# Fitting a minibinder to a CheW-like domain

How can a small protein cover exposed hydrophobic side chains while accommodating the charges and backbone polar groups beside them? That is the problem posed by the strands and loops of this site on a CheW-like domain-containing protein from Gemmatimonadota.

Target sequence: MSDARVVRLLVFRVGQLVCAAEADRVREILPRLAPTRIPGAPPVVAGLMNVRGTLVTVVEGWRALRQPPPPAEAGEGAGGSGTTVLLEVDGGKKVLGFTVDEVVDLLSVGGEALERRQALPGIDPTLVRAVGRRAGQLFVVLDTDALLTPILSS

Starting 74-residue minibinder: NKLIKRIFILEFVSDSEEQILPSVDDLKDLISDFPGLIYHITFKSKDEKELKEAEKEFEEEFKNYDVKLKFELQ

In silico complex, binder last:
């Protein structure tokens, strides 16, 4: 049976990877700012931010997805270019920051337009929920729980 | 052999809509996520009433936690 439900997706780029997350998981989109370093945290953890009283652990998206670092020539400060996407994980029990190079679009697609998990070059297939197309370009719908939950497991 | 714990020194300032003090629950979540640290946390505000209310709440809520709290009137 075809699924007529609409899936709302935030599309973003990390390195050479065009990705998406379900918009219902996105709490807020912020300019990239330098977080406070957490002593002893793994490099994939960029640090801690206080977002109007909510403490958010920030994950460096390019490290989490094993992508090239963003270009240094745009770094007129630690938070020069780029965006931090606040994502709900663990059924909404946690909010994490996830840095991306660029927010590309907010799409609504029919669920049938998404191909279920596939092996794609350049990304761990366990992180892929689905694959979609935008203006002829493939994008990966990330399994954000699979990606982010293990980072906080020490 | 004993584990050597690192100290996480944090400062939170209440002075605008963009800078407000974190909640007790957010601090407990932080400590739960990074439990191998010694937390030294300073809370700063120009509002003496806000600071005293925060001191009362945070000292009570963290009395069984191994953290050091300071409350500084700006």
């Amino acid at each position: 049976m075809s699924d007529a439900r609409v899936v709302r997706l935030l599309v973003f780029r990390v390195g050479q990877l065009v990705c998406a997350a379900e918009a219902d998981r996105v709490r807020e989109i912020l300019p990239r700012l330098a977080p406070t370093r957490i002593p002893g945290a793994p490099p994939v953890v960029a640090g801690l931010m206080n977002v109007r009283g909510t403490l958010v652990t920030v994950v460096e998206g390019w490290r989490a997805l094993r992508q090239p670092p963003p270009p240094a020539e745009a770094g007129e400060g630690a938070g020069g270019s780029g965006t931090t996407v606040l994502l709900e994980v663990d059924g909404g029990k946690k909010v994490l920051g996830f840095t991306v190079d660029e927010v590309v679009d907010l799409l609504s697609v029919g669920g049938e337009a998404l191909e279920r998990r596939q092996a794609l070059p350049g990304i761990d297939p366990t992180l892929v929920r689905a694959v979609g197309r935008r203006a002829g370009q493939l994008f990966v719908v990330l399994d954000t729980d699979a990606l982010l939950t293990p980072i906080l497991s020490s | 052999n004993k584990l050597i714990k690192r100290i996480f020194i944090l400062e939170f300032v209440s002075d605008s809509e963009e800078q407000i003090l974190p909640s007790v629950d957010d601090l407990k979540d932080l400590i739960s996520d990074f439990p191998g640290l010694i937390y030294h946390i300073t809370f700063k505000s120009k509002d003496e009433k806000e600071l005293k209310e925060a001191e009362k709440e945070f000292e009570e809520e963290f009395k069984n936690y191994d953290v050091k709290l300071k409350f500084e009137l700006q």

All structures here are predicted, and the outcomes are computed from them rather than measured. Each step makes one binder mutation in the baseline, the best design so far.

## Step 1: F8E

Q: What happens when F8, on the binder's first strand, becomes glutamate?

A: The variant comes out far behind in the prediction and has no reliable placement. F8 lies against target T36, R37, I38, P39 and L48, a largely nonpolar patch that probably suits a broad ring better than a charge.

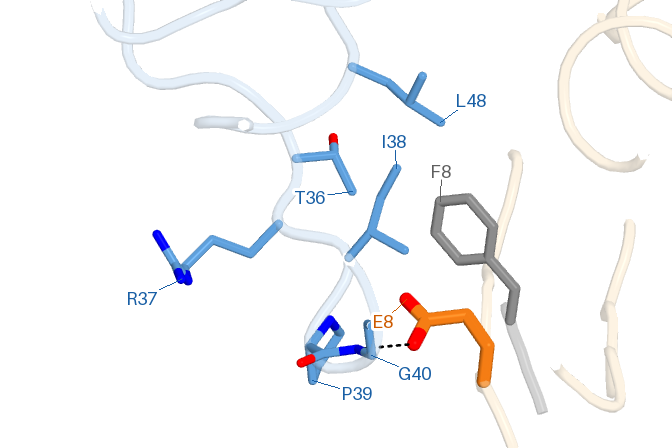
F8E, with the old side chain gray, the new one orange, and target T36, R37, I38, P39, G40 and L48 blue. Only one of the repeated predictions is pictured each time, with dashes for its possible hydrogen bonds; only those that persist from model to model count as bonds in the text.

## Step 2: P22L

Q: How does leucine fare in place of the loop residue P22?

A: It gives a much poorer predicted binder. P22 rests on target L55, whereas the variant's position is uncertain. Leucine is also nonpolar, so proline's compact shape or backbone restraint may be what matters.

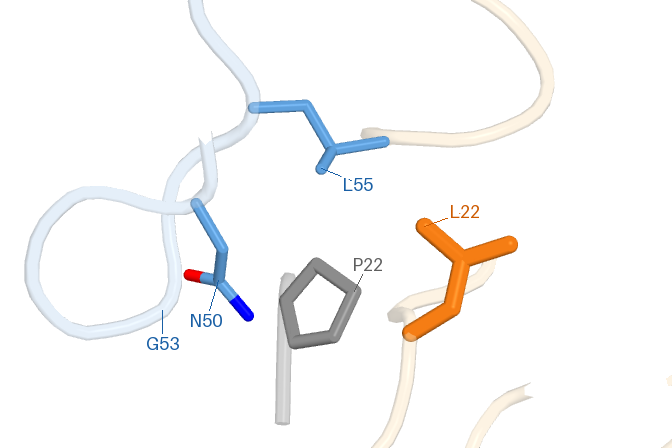
P22L beside target N50, G53 and L55.

## Step 3: E17A

Q: What does removing a loop charge with E17A do?

A: The prediction is essentially level, and E17 stays. Glutamate and alanine both merely graze target R52, suggesting that this charge contributes little.

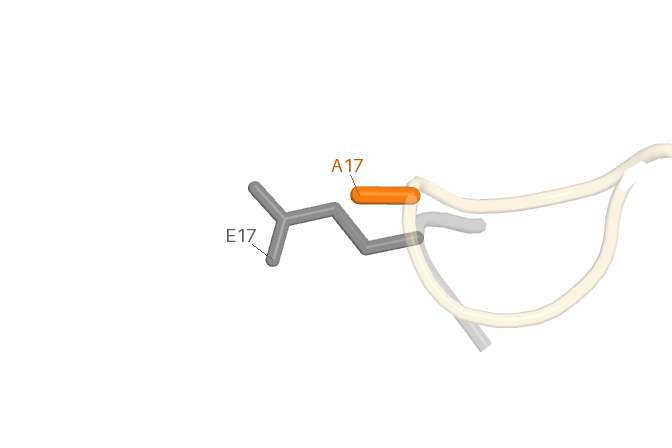
E17A, with no target residue near enough to draw.

## Step 4: F8L

Q: What if F8 becomes leucine, nonpolar but smaller?

A: This is predicted to impair binding. Leucine keeps target P39 but loses the packing against T36, R37, I38 and L48. Hydrophobicity apparently cannot replace the ring's reach.

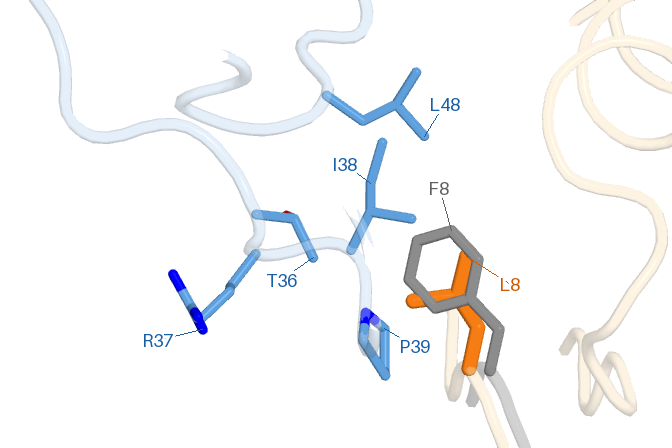
F8L beside target T36, R37, I38, P39 and L48.

## Step 5: L10Y

Q: How does tyrosine compare with L10 on the same strand?

A: It is far inferior by the score. Tyrosine presses against target T36 and L48, which leucine only brushes, but binder L27 loses its contact with target L55. The added bulk may displace neighboring packing.

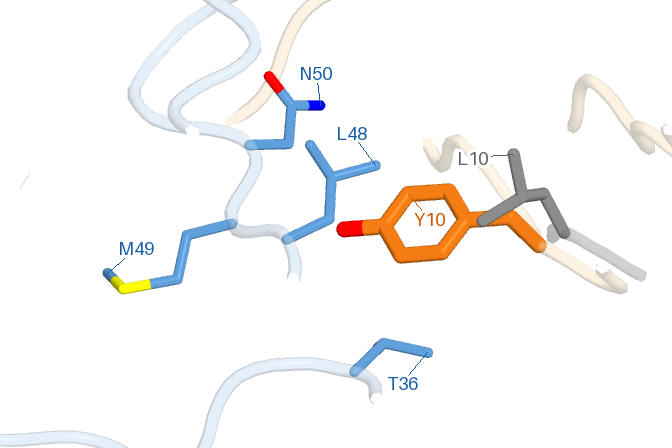
L10Y beside target T36, L48, M49 and N50.

## Step 6: L21S

Q: What follows from replacing the loop's L21 with a small, polar serine?

A: The designs roughly tie in the prediction, so L21 remains. Either residue only skims target G53. Binder F34 gains contact with target V45, while binder I20 loses its backbone hydrogen bond to N50 and its packing against R52 and G53. These shifts may offset each other.

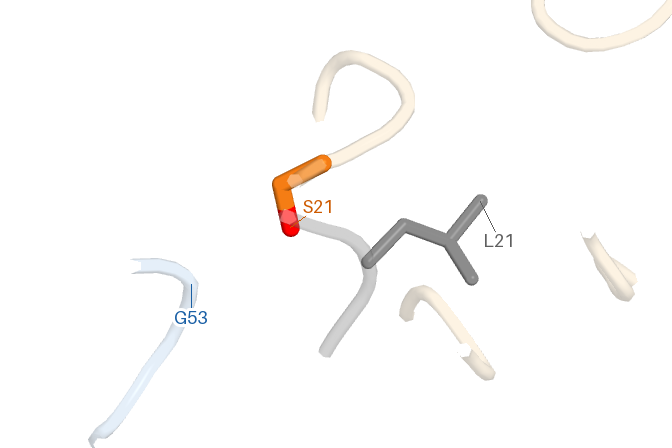
L21S beside target G53.

## Step 7: L30F

Q: What happens when L30, in the first helix, becomes phenylalanine?

A: The variant comes out ahead in the prediction and becomes the baseline. Leucine contacts target L48 and L55; phenylalanine contacts I38 and L48. Reaching I38 plausibly lets the ring cover this hydrophobic surface better.

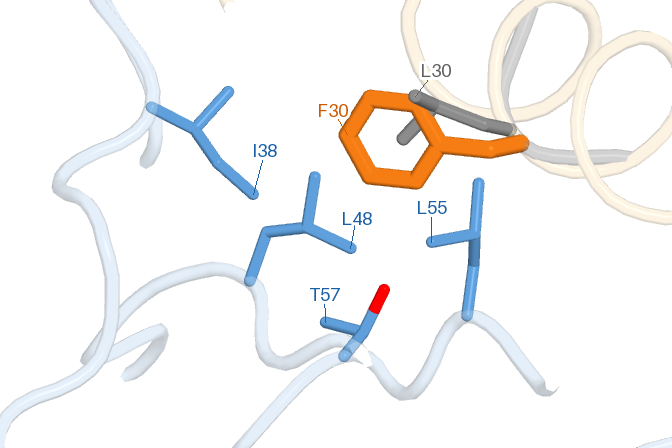
L30F beside target I38, L48, L55 and T57.

## Step 8: I20T

Q: How does threonine, branched but polar, serve in place of I20 in the loop?

A: It makes a poorer predicted binder. The backbone hydrogen bond to target N50 survives, but packing against R52 and G53 gives way to hydrogen bonds with their backbone. The baseline's salt bridge from binder E18 to target R52 also disappears. The new bonds apparently do not repay these losses.

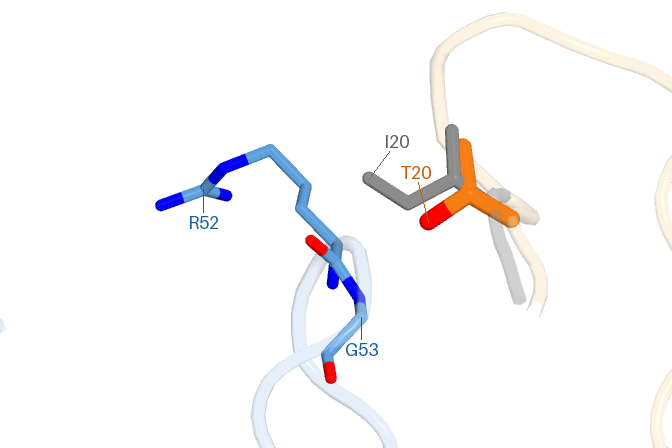
I20T beside target R52 and G53.

## Step 9: L37F

Q: What does phenylalanine do in place of the loop residue L37?

A: It is predicted to impair binding severely. L37 sits against target P39, and the variant has no dependable bound arrangement. The larger, rigid ring may not fit here.

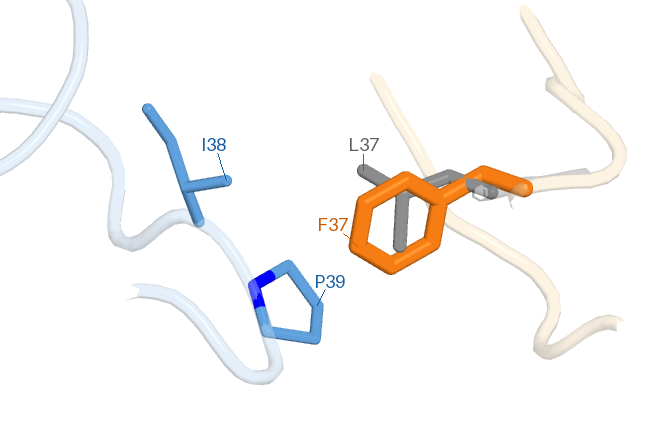
L37F beside target I38 and P39.

## Step 10: I9G

Q: What if I9, on the first strand, loses its side chain?

A: The glycine variant is inferior by the score. Neither residue contacts the target consistently, yet neighboring F8 loses target L48. Glycine may loosen the strand that positions F8.

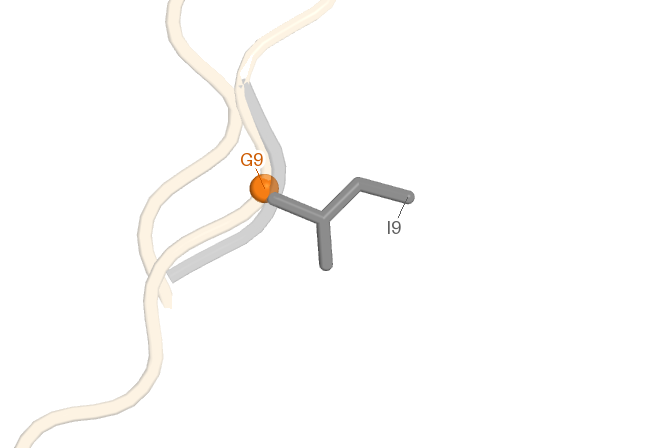
I9G, with no target residue within drawing range.

## Step 11: D26S

Q: How does serine compare with D26 in the first helix?

A: It is predicted to improve binding, and joins F30 in the baseline. In the preceding baseline, D26 only brushes target G53, T54 and L55. Serine nestles against T54 and hydrogen-bonds to the L55 backbone. Binder S23 also gains a backbone-to-backbone hydrogen bond with G53, and binder F30 reaches L55. A small, uncharged residue seems to let the helix settle closer.

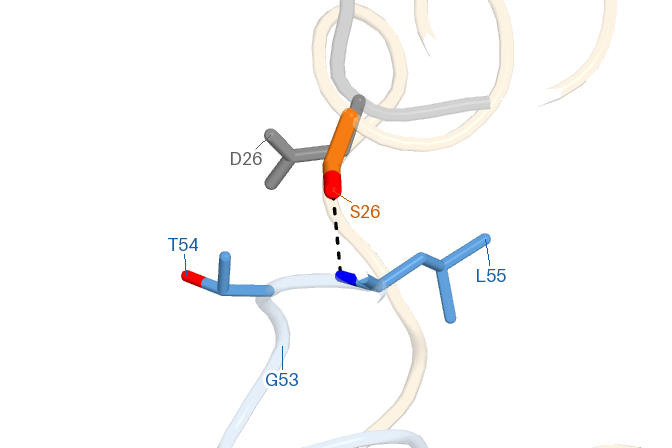
D26S beside target G53, T54 and L55.

## Step 12: F12N

Q: What follows when the strand residue F12 becomes asparagine?

A: The design falls far behind in the prediction, without a trustworthy placement. F12 covers target N50 and L55, and a short polar amide probably cannot replace its nonpolar contact with L55.

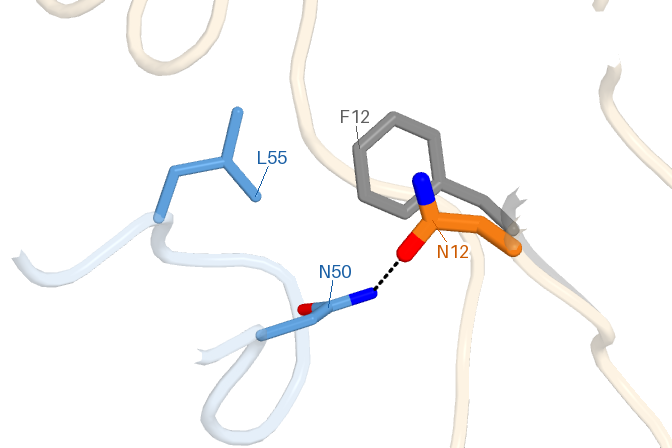
F12N beside target N50 and L55.

## Step 13: L27S

Q: What does serine do at the helix position held by L27?

A: It yields a much poorer predicted binder. Packing against target L55 dwindles to a glancing touch, and binder E18 loses its salt bridge to R52. Binder S26 gains a hydrogen bond to the target G53 backbone, apparently too little compensation.

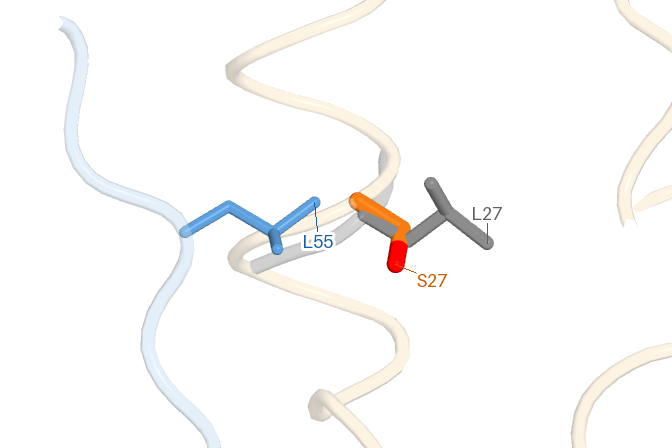
L27S beside target L55.

## Step 14: S26F

Q: What if the helix carries phenylalanine instead of S26?

A: The result is far inferior by the score, and its bound position is unresolved. Phenylalanine lacks serine's hydroxyl and probably crowds the close approach to target T54 and the L55 backbone.

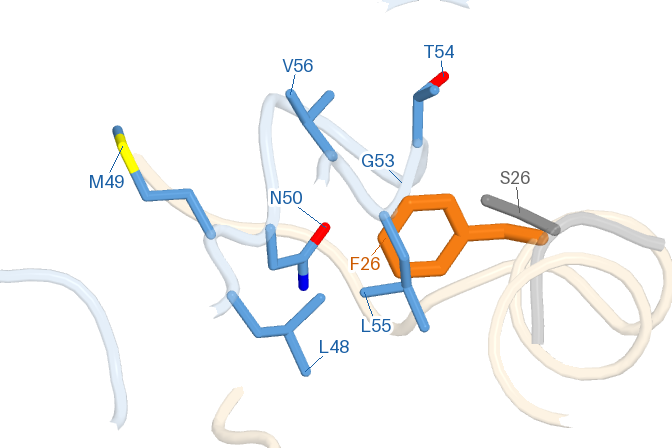
S26F laid onto the earlier design's pose, beside target L48, M49, N50, G53, T54, L55 and V56.

## Step 15: P22F

Q: How does an aromatic ring fare in place of the loop's P22?

A: It comes out far behind in the prediction. Phenylalanine gives up target L55 and only grazes G53. Although binder L21 gains contact with target R52, binder F8 loses R37, E18 its salt bridge to R52, and I20 its hydrogen bond to N50. Together with P22L, this suggests that proline organizes the loop.

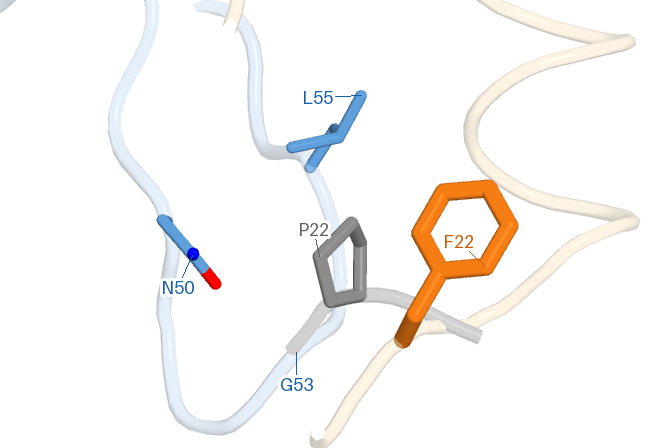
P22F beside target N50, G53 and L55.

## Step 16: F30M

Q: What happens when flexible methionine replaces F30 in the helix?

A: The mutation is predicted to impair binding. Methionine keeps target L48 and L55 but misses I38, and binder L10 loses its packing against L48. Leucine at position 30 also misses I38, supporting the inference that the ring's reach matters.

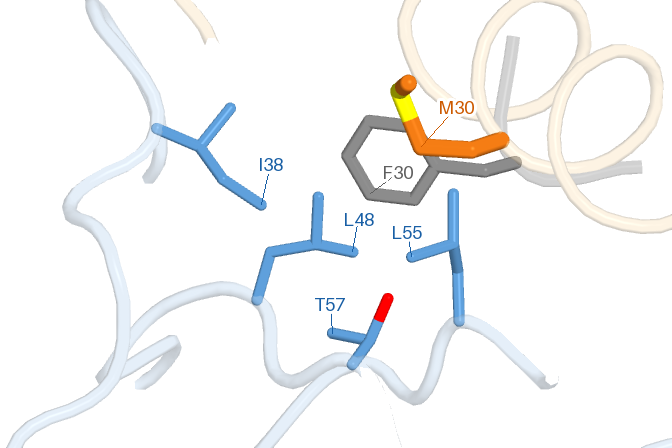
F30M beside target I38, L48, L55 and T57.

## Step 17: F12M

Q: How does methionine compare with F12 on the strand?

A: It is about equal by the score, and F12 stays. Methionine loses target N50 but keeps L55. Given the asparagine result, nonpolar coverage of L55 seems more important than aromaticity.

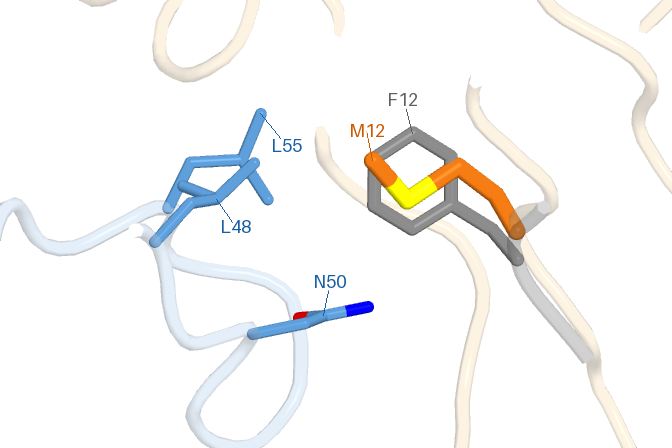
F12M beside target L48, N50 and L55.

## The design with L30F and D26S

The best design carries L30F and D26S and is a far better predicted binder than the start, with a confidently modelled interface.

Final sequence: NKLIKRIFILEFVSDSEEQILPSVDSLKDFISDFPGLIYHITFKSKDEKELKEAEKEFEEEFKNYDVKLKFELQ

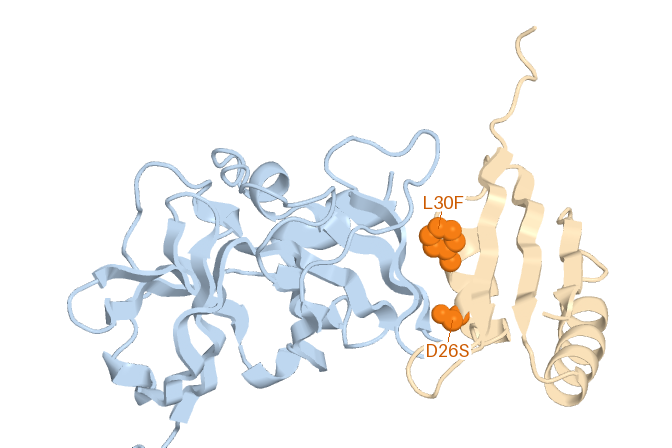
The final complex, with the target pale blue, the binder pale orange and the changed side chains, S26 and F30, as orange spheres.

## What this target wants

The predictions favor hydrophobic coverage of target I38, P39, L48 and L55. Phenylalanine does best among the residues tried at binder positions 8 and 30, while position 12 accepts phenylalanine or methionine. Leucine suits positions 10, 27 and 37, and isoleucine suits 20. P22 and I9 probably help hold the contact surface in shape.

Beside that patch, they favor a small polar residue at binder position 26, where serine meets the target backbone. The modelled rim also pairs binder E18 with target R52, and binder D29 and D33 with target K94, though no mutation tests these salt bridges directly.

The predictions disfavor charge or polarity at binder positions 8, 12, 20 and 27, aromatic bulk at 10, 26 and 37, glycine at 9, and larger replacements for P22.